Designing a helical minibinder against SarZ

A phenylalanine projects from a helix of the target, the HTH-type transcriptional regulator SarZ, amid a stretch of leucines and isoleucines. A 79-residue minibinder is modelled against this surface, and each trial mutates the best design so far. All structures and binding outcomes here are computer predictions; none comes from an experiment.

Target sequence: MNKSTITINELLVQLFNDILQIEEKSLKEGIISDLSITEIHTIEAIGMYAEKSMSEVAQILKITVGTLTTAINKLIKKEYVERKRIEEDRRVVLVKLTKKGKLAYRIHEKFHHDMVNTAIDGLSEEEEEVLISSLDKINKFFKEKYELA

Starting binder: ESDFERFLKRMQRSYYRYRFGDDDDDDEESYKEYFSENSEIYKRFKAAAAITYFLVKDNPGKLSLRFIIALLLIFIRLF

A model of the two together, with the target as the first chain:
Amino acid sequence: MNKSTITINELLVQLFNDILQIEEKSLKEGIISDLSITEIHTIEAIGMYAEKSMSEVAQILKITVGTLTTAINKLIKKEYVERKRIEEDRRVVLVKLTKKGKLAYRIHEKFHHDMVNTAIDGLSEEEEEVLISSLDKINKFFKEKYELA
Amino acid sequence: ESDFERFLKRMQRSYYRYRFGDDDDDDEESYKEYFSENSEIYKRFKAAAAITYFLVKDNPGKLSLRFIIALLLIFIRLF
């Protein structure tokens, strides 16, 4: 391992960690500061306009229903999420966002979009082309791997 | 272990902690399952990490800090 390779590795890892910490800090210091990162991602998995089963949300988050139940119960207590039973079959329990949950969803979505837009606005035309090309390579790699399967 | 593999492991650990928090005792098994080699998320994460790592490595001094930040922010949104 040469010195320039070590420096690139450390630079990218450190910068990635810094960005993740900034996002965590912004959440904790913002309007929705009573929500954990796990709870925000649960709100995202439920979705703005959807009613989903516990199994569907757990599948999106790649966690067990048992683990999800803890997060959902906290979100219900904080009034971000509510349960709904279907009148026709009360054994079916769905989760959905409340008005407060929808607001939390929009705040988090806007924060991330503003950070990305601010970074992109500072790029040169050449840098934007490289960024778009890089994203296109990622999308094509995913399509080739998953559409064929 | 290659330099990329070390990079990938560090990124995976940082992302998992960010996504799911600091539950150390139960997180190791969950972490290994989340990033198992057969999982869709592992494959997508590795591909994005590879493109990021080698784009920067193969273009020394040609990419601005702002560009690298934008790329990493978008990386986070992929998952």

Trial 1. The binder's I74, in helix 4, packs against the target's L131 and L135. Is binding worse or better with I74F? Prediction: neither, so I74 stays. The ring keeps those neighbours and also reaches the target's V116 and I120. This hydrophobic patch seems to accept a larger side chain without rewarding it.

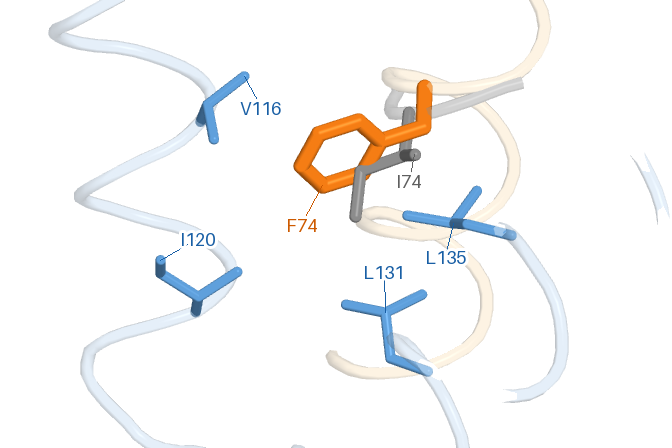
I74F beside the target's V116, I120, L131 and L135, with the old side chain gray, the new one orange and target residues blue. Here and below, any dashes link polar atoms that lie close in one sampled model; the text follows the consensus of the predictions, so the two can differ.

Trial 2. The binder's F7, in helix 1, rests on the target's N9, L12 and V13, and its L73, in helix 4, on I19, M115 and V116. Are F7M and L73I together harmful or helpful? Prediction: helpful, apparently, and both are carried forward. Each new residue keeps the same partners, while the binder's F45 now meets the target's F16. The new hydrophobic shapes may let the helices settle better, but neither mutation can be credited alone.

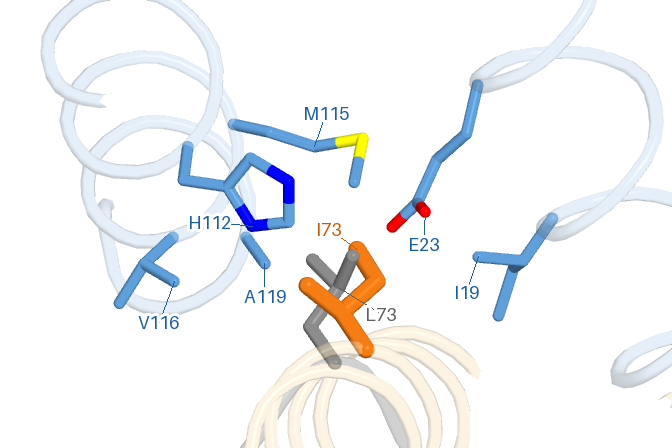
L73I among the target's I19, M115 and V116.

Trial 3. The binder's R66, in helix 4, hydrogen-bonds to the target's backbone at T118 and A119 and lies against G122 and L123. What happens to binding with R66K? Prediction: it probably stays level, and R66 remains. Lysine keeps the charge but loses those bonds and only grazes the target, suggesting that they contribute little.

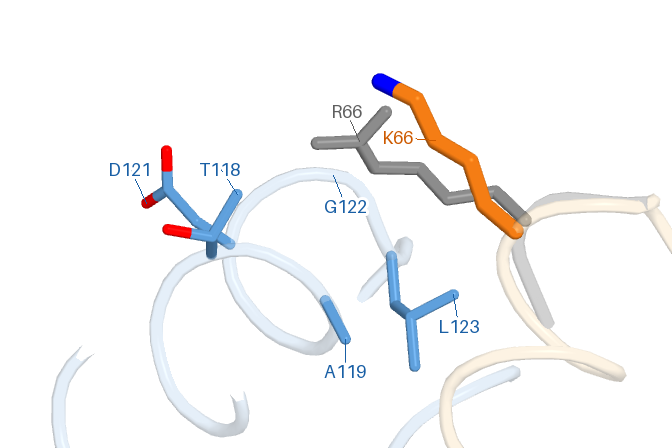
R66K near the target's T118, A119, G122 and L123.

Trial 4. In helix 4, the binder's R77 packs against and hydrogen-bonds to the target's H112, while its L78 brushes L135, I138 and N139. True or false: with R77M and L78I, binding is about equal to that of the best design so far? Prediction: true, and neither is kept. Methionine lies against the target's H112 and V116, and isoleucine makes no lasting contact. Added hydrophobic packing may offset the lost hydrogen bond.

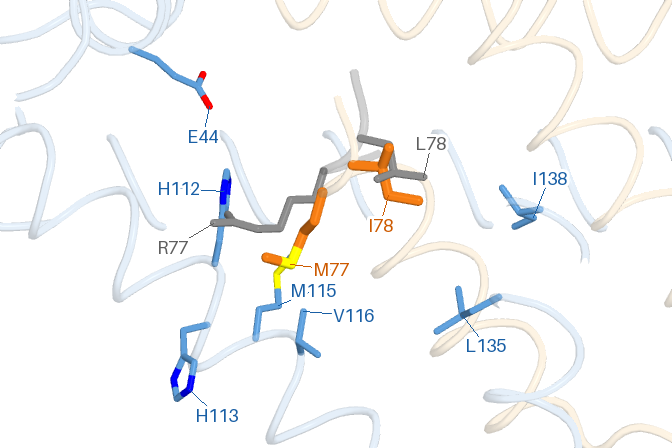
R77M and L78I near the target's H112, V116, L135 and I138.

Trial 5. The binder's F45, in helix 3, packs against the target's F16. Is binding worse or better with F45Y? Prediction: far worse, so F45 stays. Tyrosine scarcely reaches the target's F16. Its added hydroxyl is probably hard to accommodate in nonpolar surroundings.

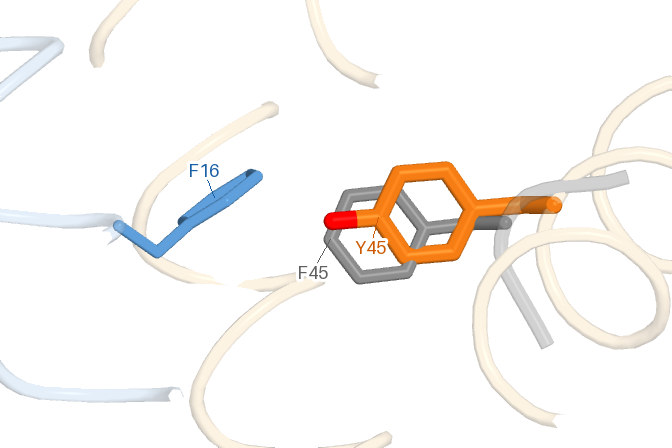
F45Y beside the target's F16.

Trial 6. The binder's A47, in helix 3, touches the target's F141. Is A47G harmful or helpful? Prediction: neither, apparently, and alanine remains. Glycine only skims the target's ring, so the alanine's methyl group seems to add little.

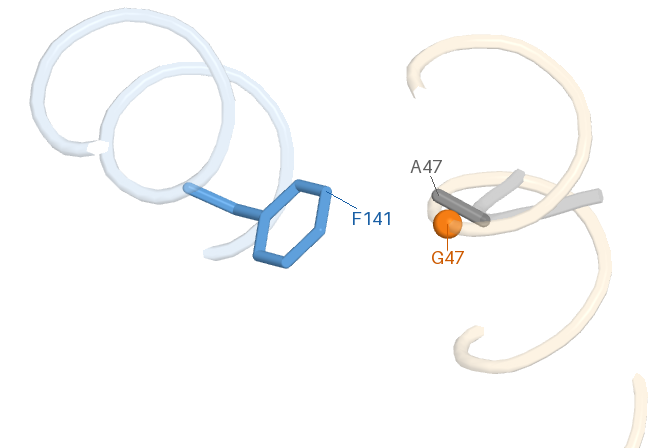
A47G beside the target's F141.

Trial 7. The binder's R6, in helix 1, makes glancing contact with the target's N9. What happens to binding with R6K? Prediction: it probably stays level, so R6 is retained. Lysine sits just as loosely, and at this rim position one positive side chain seems as good as the other.

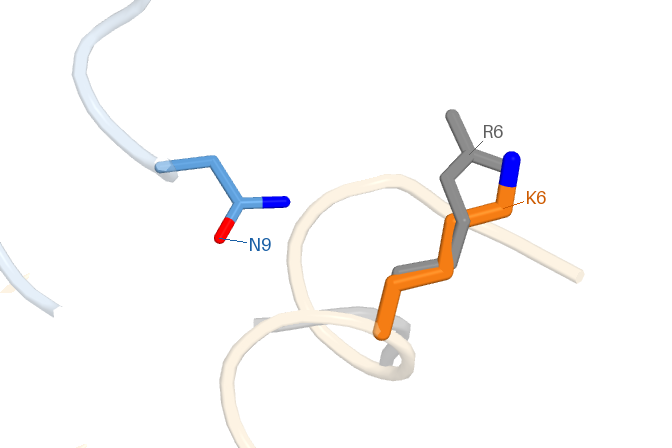
R6K near the target's N9.

Trial 8. The binder's L71, in helix 4, packs against the target's L131. True or false: the L71E variant and the best design so far bind about equally? Prediction: false; the variant binds better, and L71E is carried forward. Glutamate still leans on the target's L131 and adds a hydrogen bond to S134. It probably suits this boundary between nonpolar and polar surface because its carbon stem can pack while its tip accepts a hydrogen bond.

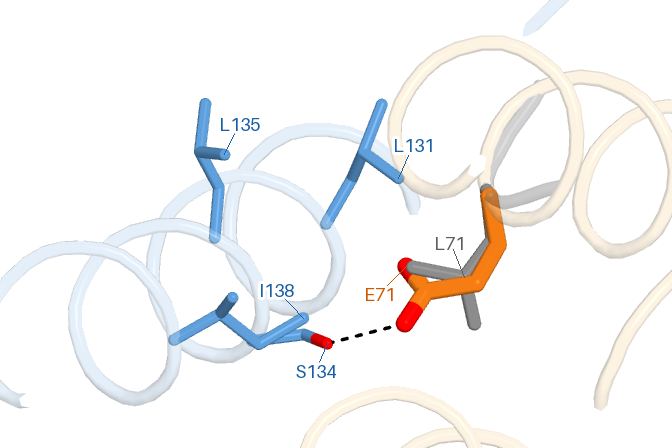
L71E beside the target's L131 and S134.

Trial 9. The binder's R19, in helix 1, packs against and hydrogen-bonds to the target's H41, with a backbone hydrogen bond to T38. Is binding worse or better with R19N? Prediction: much worse, and R19 stays. The backbone bond survives, but contact with the target's H41 vanishes, and the binder's Y18 loses its hydrogen bond to the target's E23. Asparagine is probably too short to span the gap.

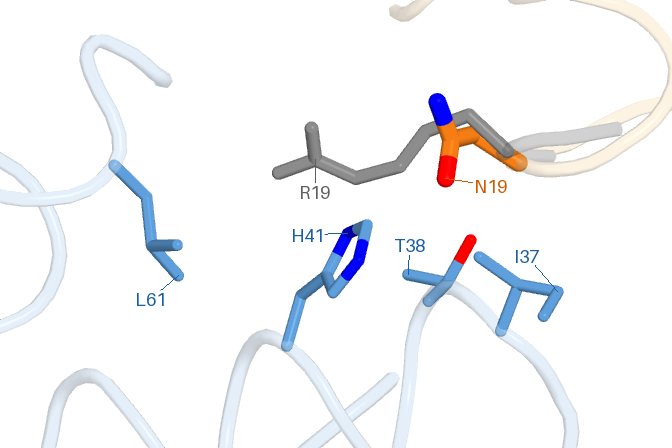
R19N near the target's T38 and H41.

Trial 10. The binder's F45 still rests on the target's F16. Is F45T harmful or helpful? Prediction: very harmful, apparently, and it is dropped. Threonine has no stable contact with the target. Small and partly polar, it presumably cannot fill the space the ring occupied.

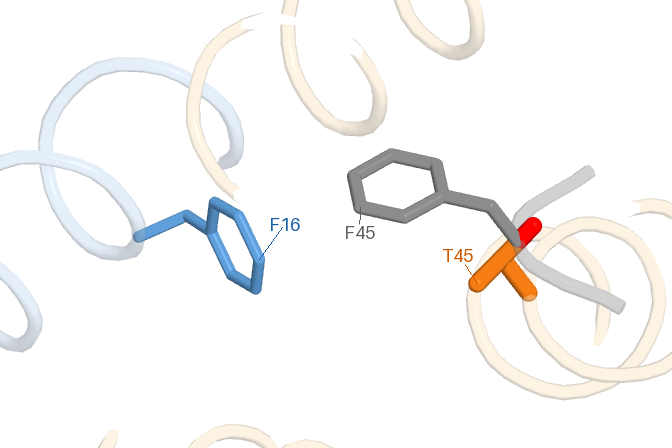
F45T near the target's F16.

Trial 11. In helix 3, the binder's Y53 packs against the target's I8 and L12, and its L55 against V130; its R66 lies along the target's G122 and L123. What happens to binding with Y53Q, L55Q and R66Y? Prediction: it probably deteriorates sharply, and none is kept. The variant has no reliable placement on the target, so its contacts cannot be read. Polar glutamines facing hydrophobic residues are a plausible cause, though the tyrosine may share the blame.

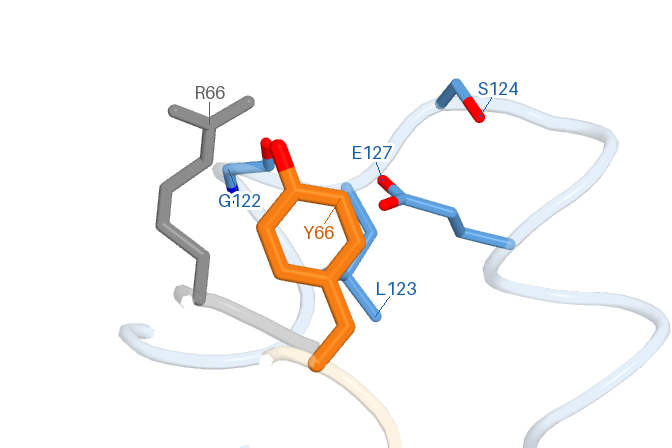
R66Y, overlaid on the earlier design's pose, near the target's G122 and L123.

Trial 12. The binder's A47 now has no steady partner, while its L55 touches the target's V130 and its R66 touches G122 and L123. True or false: with A47F, L55V and R66K, binding about equals that of the best design so far? Prediction: false; the variant binds better, and all three are carried forward. Phenylalanine packs against the target's I138 and F141, valine just brushes V130 and S134, and lysine touches L123 and hydrogen-bonds to the backbone of D121. The ring's new hydrophobic packing is a tempting explanation, since R66K alone was neutral earlier, but no trial isolates it.

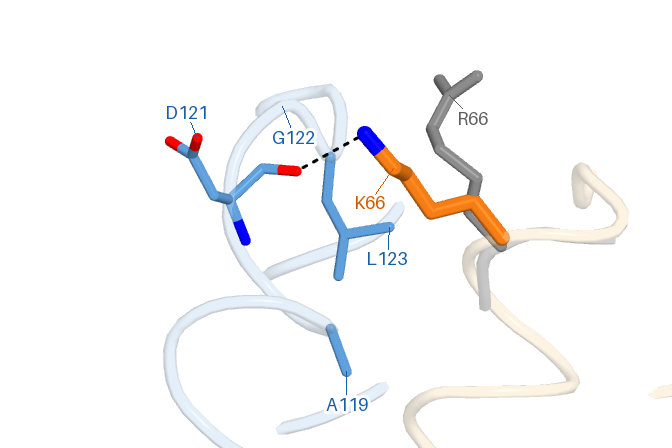
R66K beside the target's D121 and L123.

Trial 13. The binder's Y18, in helix 1, lies among the target's L20, E23, E24, I37 and H41 and hydrogen-bonds to E23; its F75, in helix 4, touches the target's F16. Is binding worse or better with Y18K and F75L? Prediction: far worse, and both are discarded. The binding pose becomes too uncertain to interpret. Lysine might complement the glutamates, but both mutations remove an aromatic ring, and either loss could be responsible.

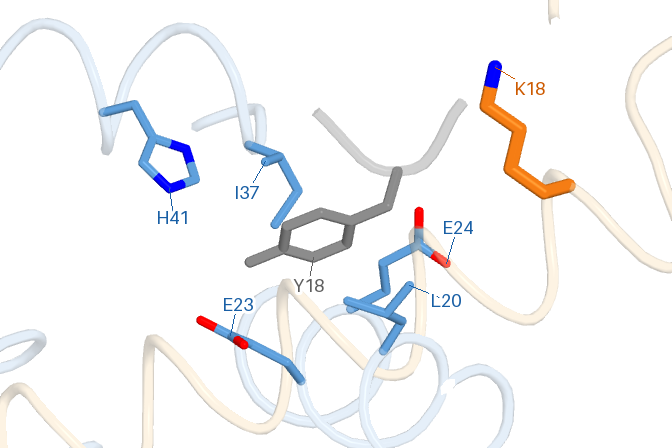
Y18K, overlaid on the earlier design's pose, among the target's L20, E23, E24, I37 and H41.

Trial 14. The binder's F45 continues to face the target's F16. Is F45H harmful or helpful? Prediction: strongly harmful, apparently, so F45 stays. Histidine holds no steady contact with the target. Like tyrosine and threonine, it brings polarity to a position that seems to need a wholly nonpolar side chain; a ring alone is not enough.

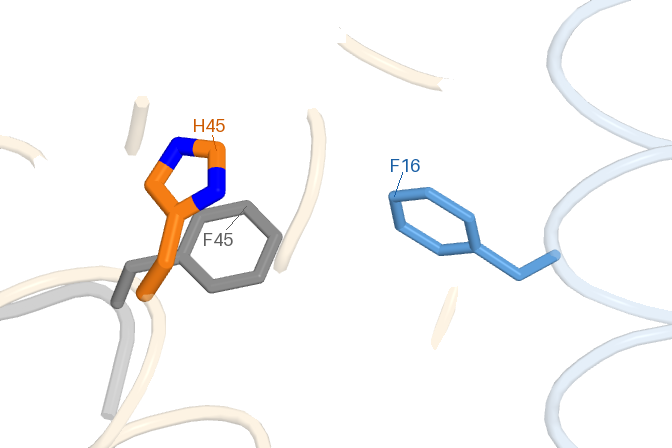
F45H near the target's F16.

Trial 15. The binder's A48, in helix 3, sits against the target's I138. What happens to binding with A48K? Prediction: it probably deteriorates greatly, and A48 remains. Lysine touches the target's I138 and F142, but the binder's E71 and I73 lose contact with the target's L131 and V116, respectively. A long, charged side chain in this hydrophobic spot likely disturbs the surrounding packing.

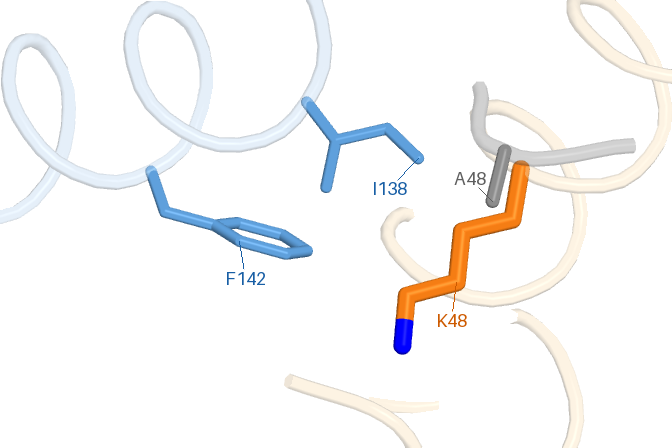
A48K beside the target's I138 and F142.

Trial 16. The binder's Y18 keeps its place by the target's L20, E23, E24, I37 and H41. Its I51, in helix 3, packs against the target's S134, K137 and I138, and its I76, in helix 4, against F16, I19 and L20. True or false: with Y18I, I51G and I76M, binding about equals that of the best design so far? Prediction: false; the variant binds far worse and is set aside. No dependable pose emerges. Isoleucine cannot make tyrosine's hydrogen bond, and glycine removes packing and may weaken its helix, but the three effects cannot be separated.

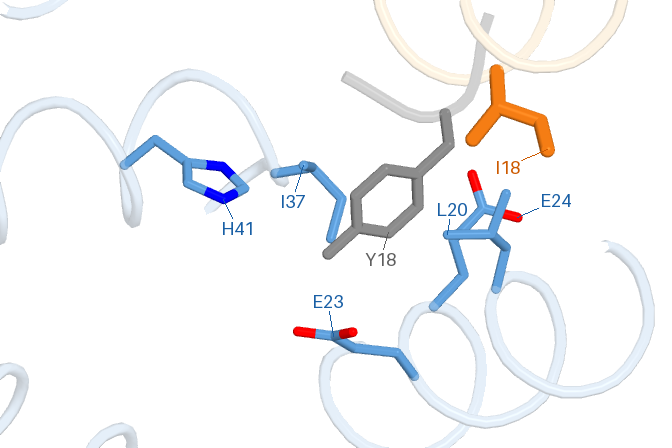
Y18I, overlaid on the earlier design's pose, among the target's L20, E23, E24, I37 and H41.

The best design overall comes from trial 12 and carries F7M, A47F, L55V, R66K, L71E and L73I. It is predicted to bind far better than the starting design, with a confidently modelled interface.

Final binder: ESDFERMLKRMQRSYYRYRFGDDDDDDEESYKEYFSENSEIYKRFKFAAAITYFVVKDNPGKLSLKFIIAELIIFIRLF

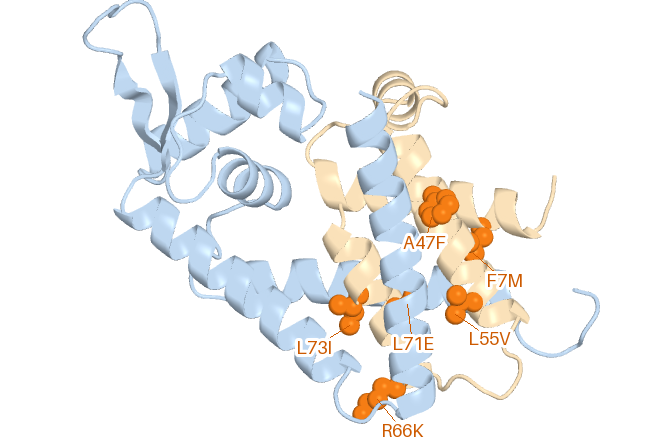
The final complex, with the target pale blue, the binder pale orange and the side chains that differ from the start as orange spheres.

The predictions favor a hydrophobic centre around the target's F16. Binder position 45 prefers phenylalanine to every polar replacement tried, and the binder's L72, I73, F75 and I76 extend the nonpolar cover over the target's F16 and I19. Facing the target's I138, the favored arrangement is a small alanine at binder position 48, flanked by phenylalanine at 47 and isoleucine at 51, though these two were changed to or from their final identities only in combinations.

At the edges, the predictions favor side chains that both pack and hydrogen-bond: glutamate at binder position 71 for the target's S134, a long arginine at 19 for H41 and, less certainly, tyrosine at 18 for E23. Binder positions 6 and 66 accept either arginine or lysine. The changes to avoid are polarity at 45, a bulky charge at 48, a short side chain at 19 and, tentatively, glutamines at 53 and 55 or glycine at 51.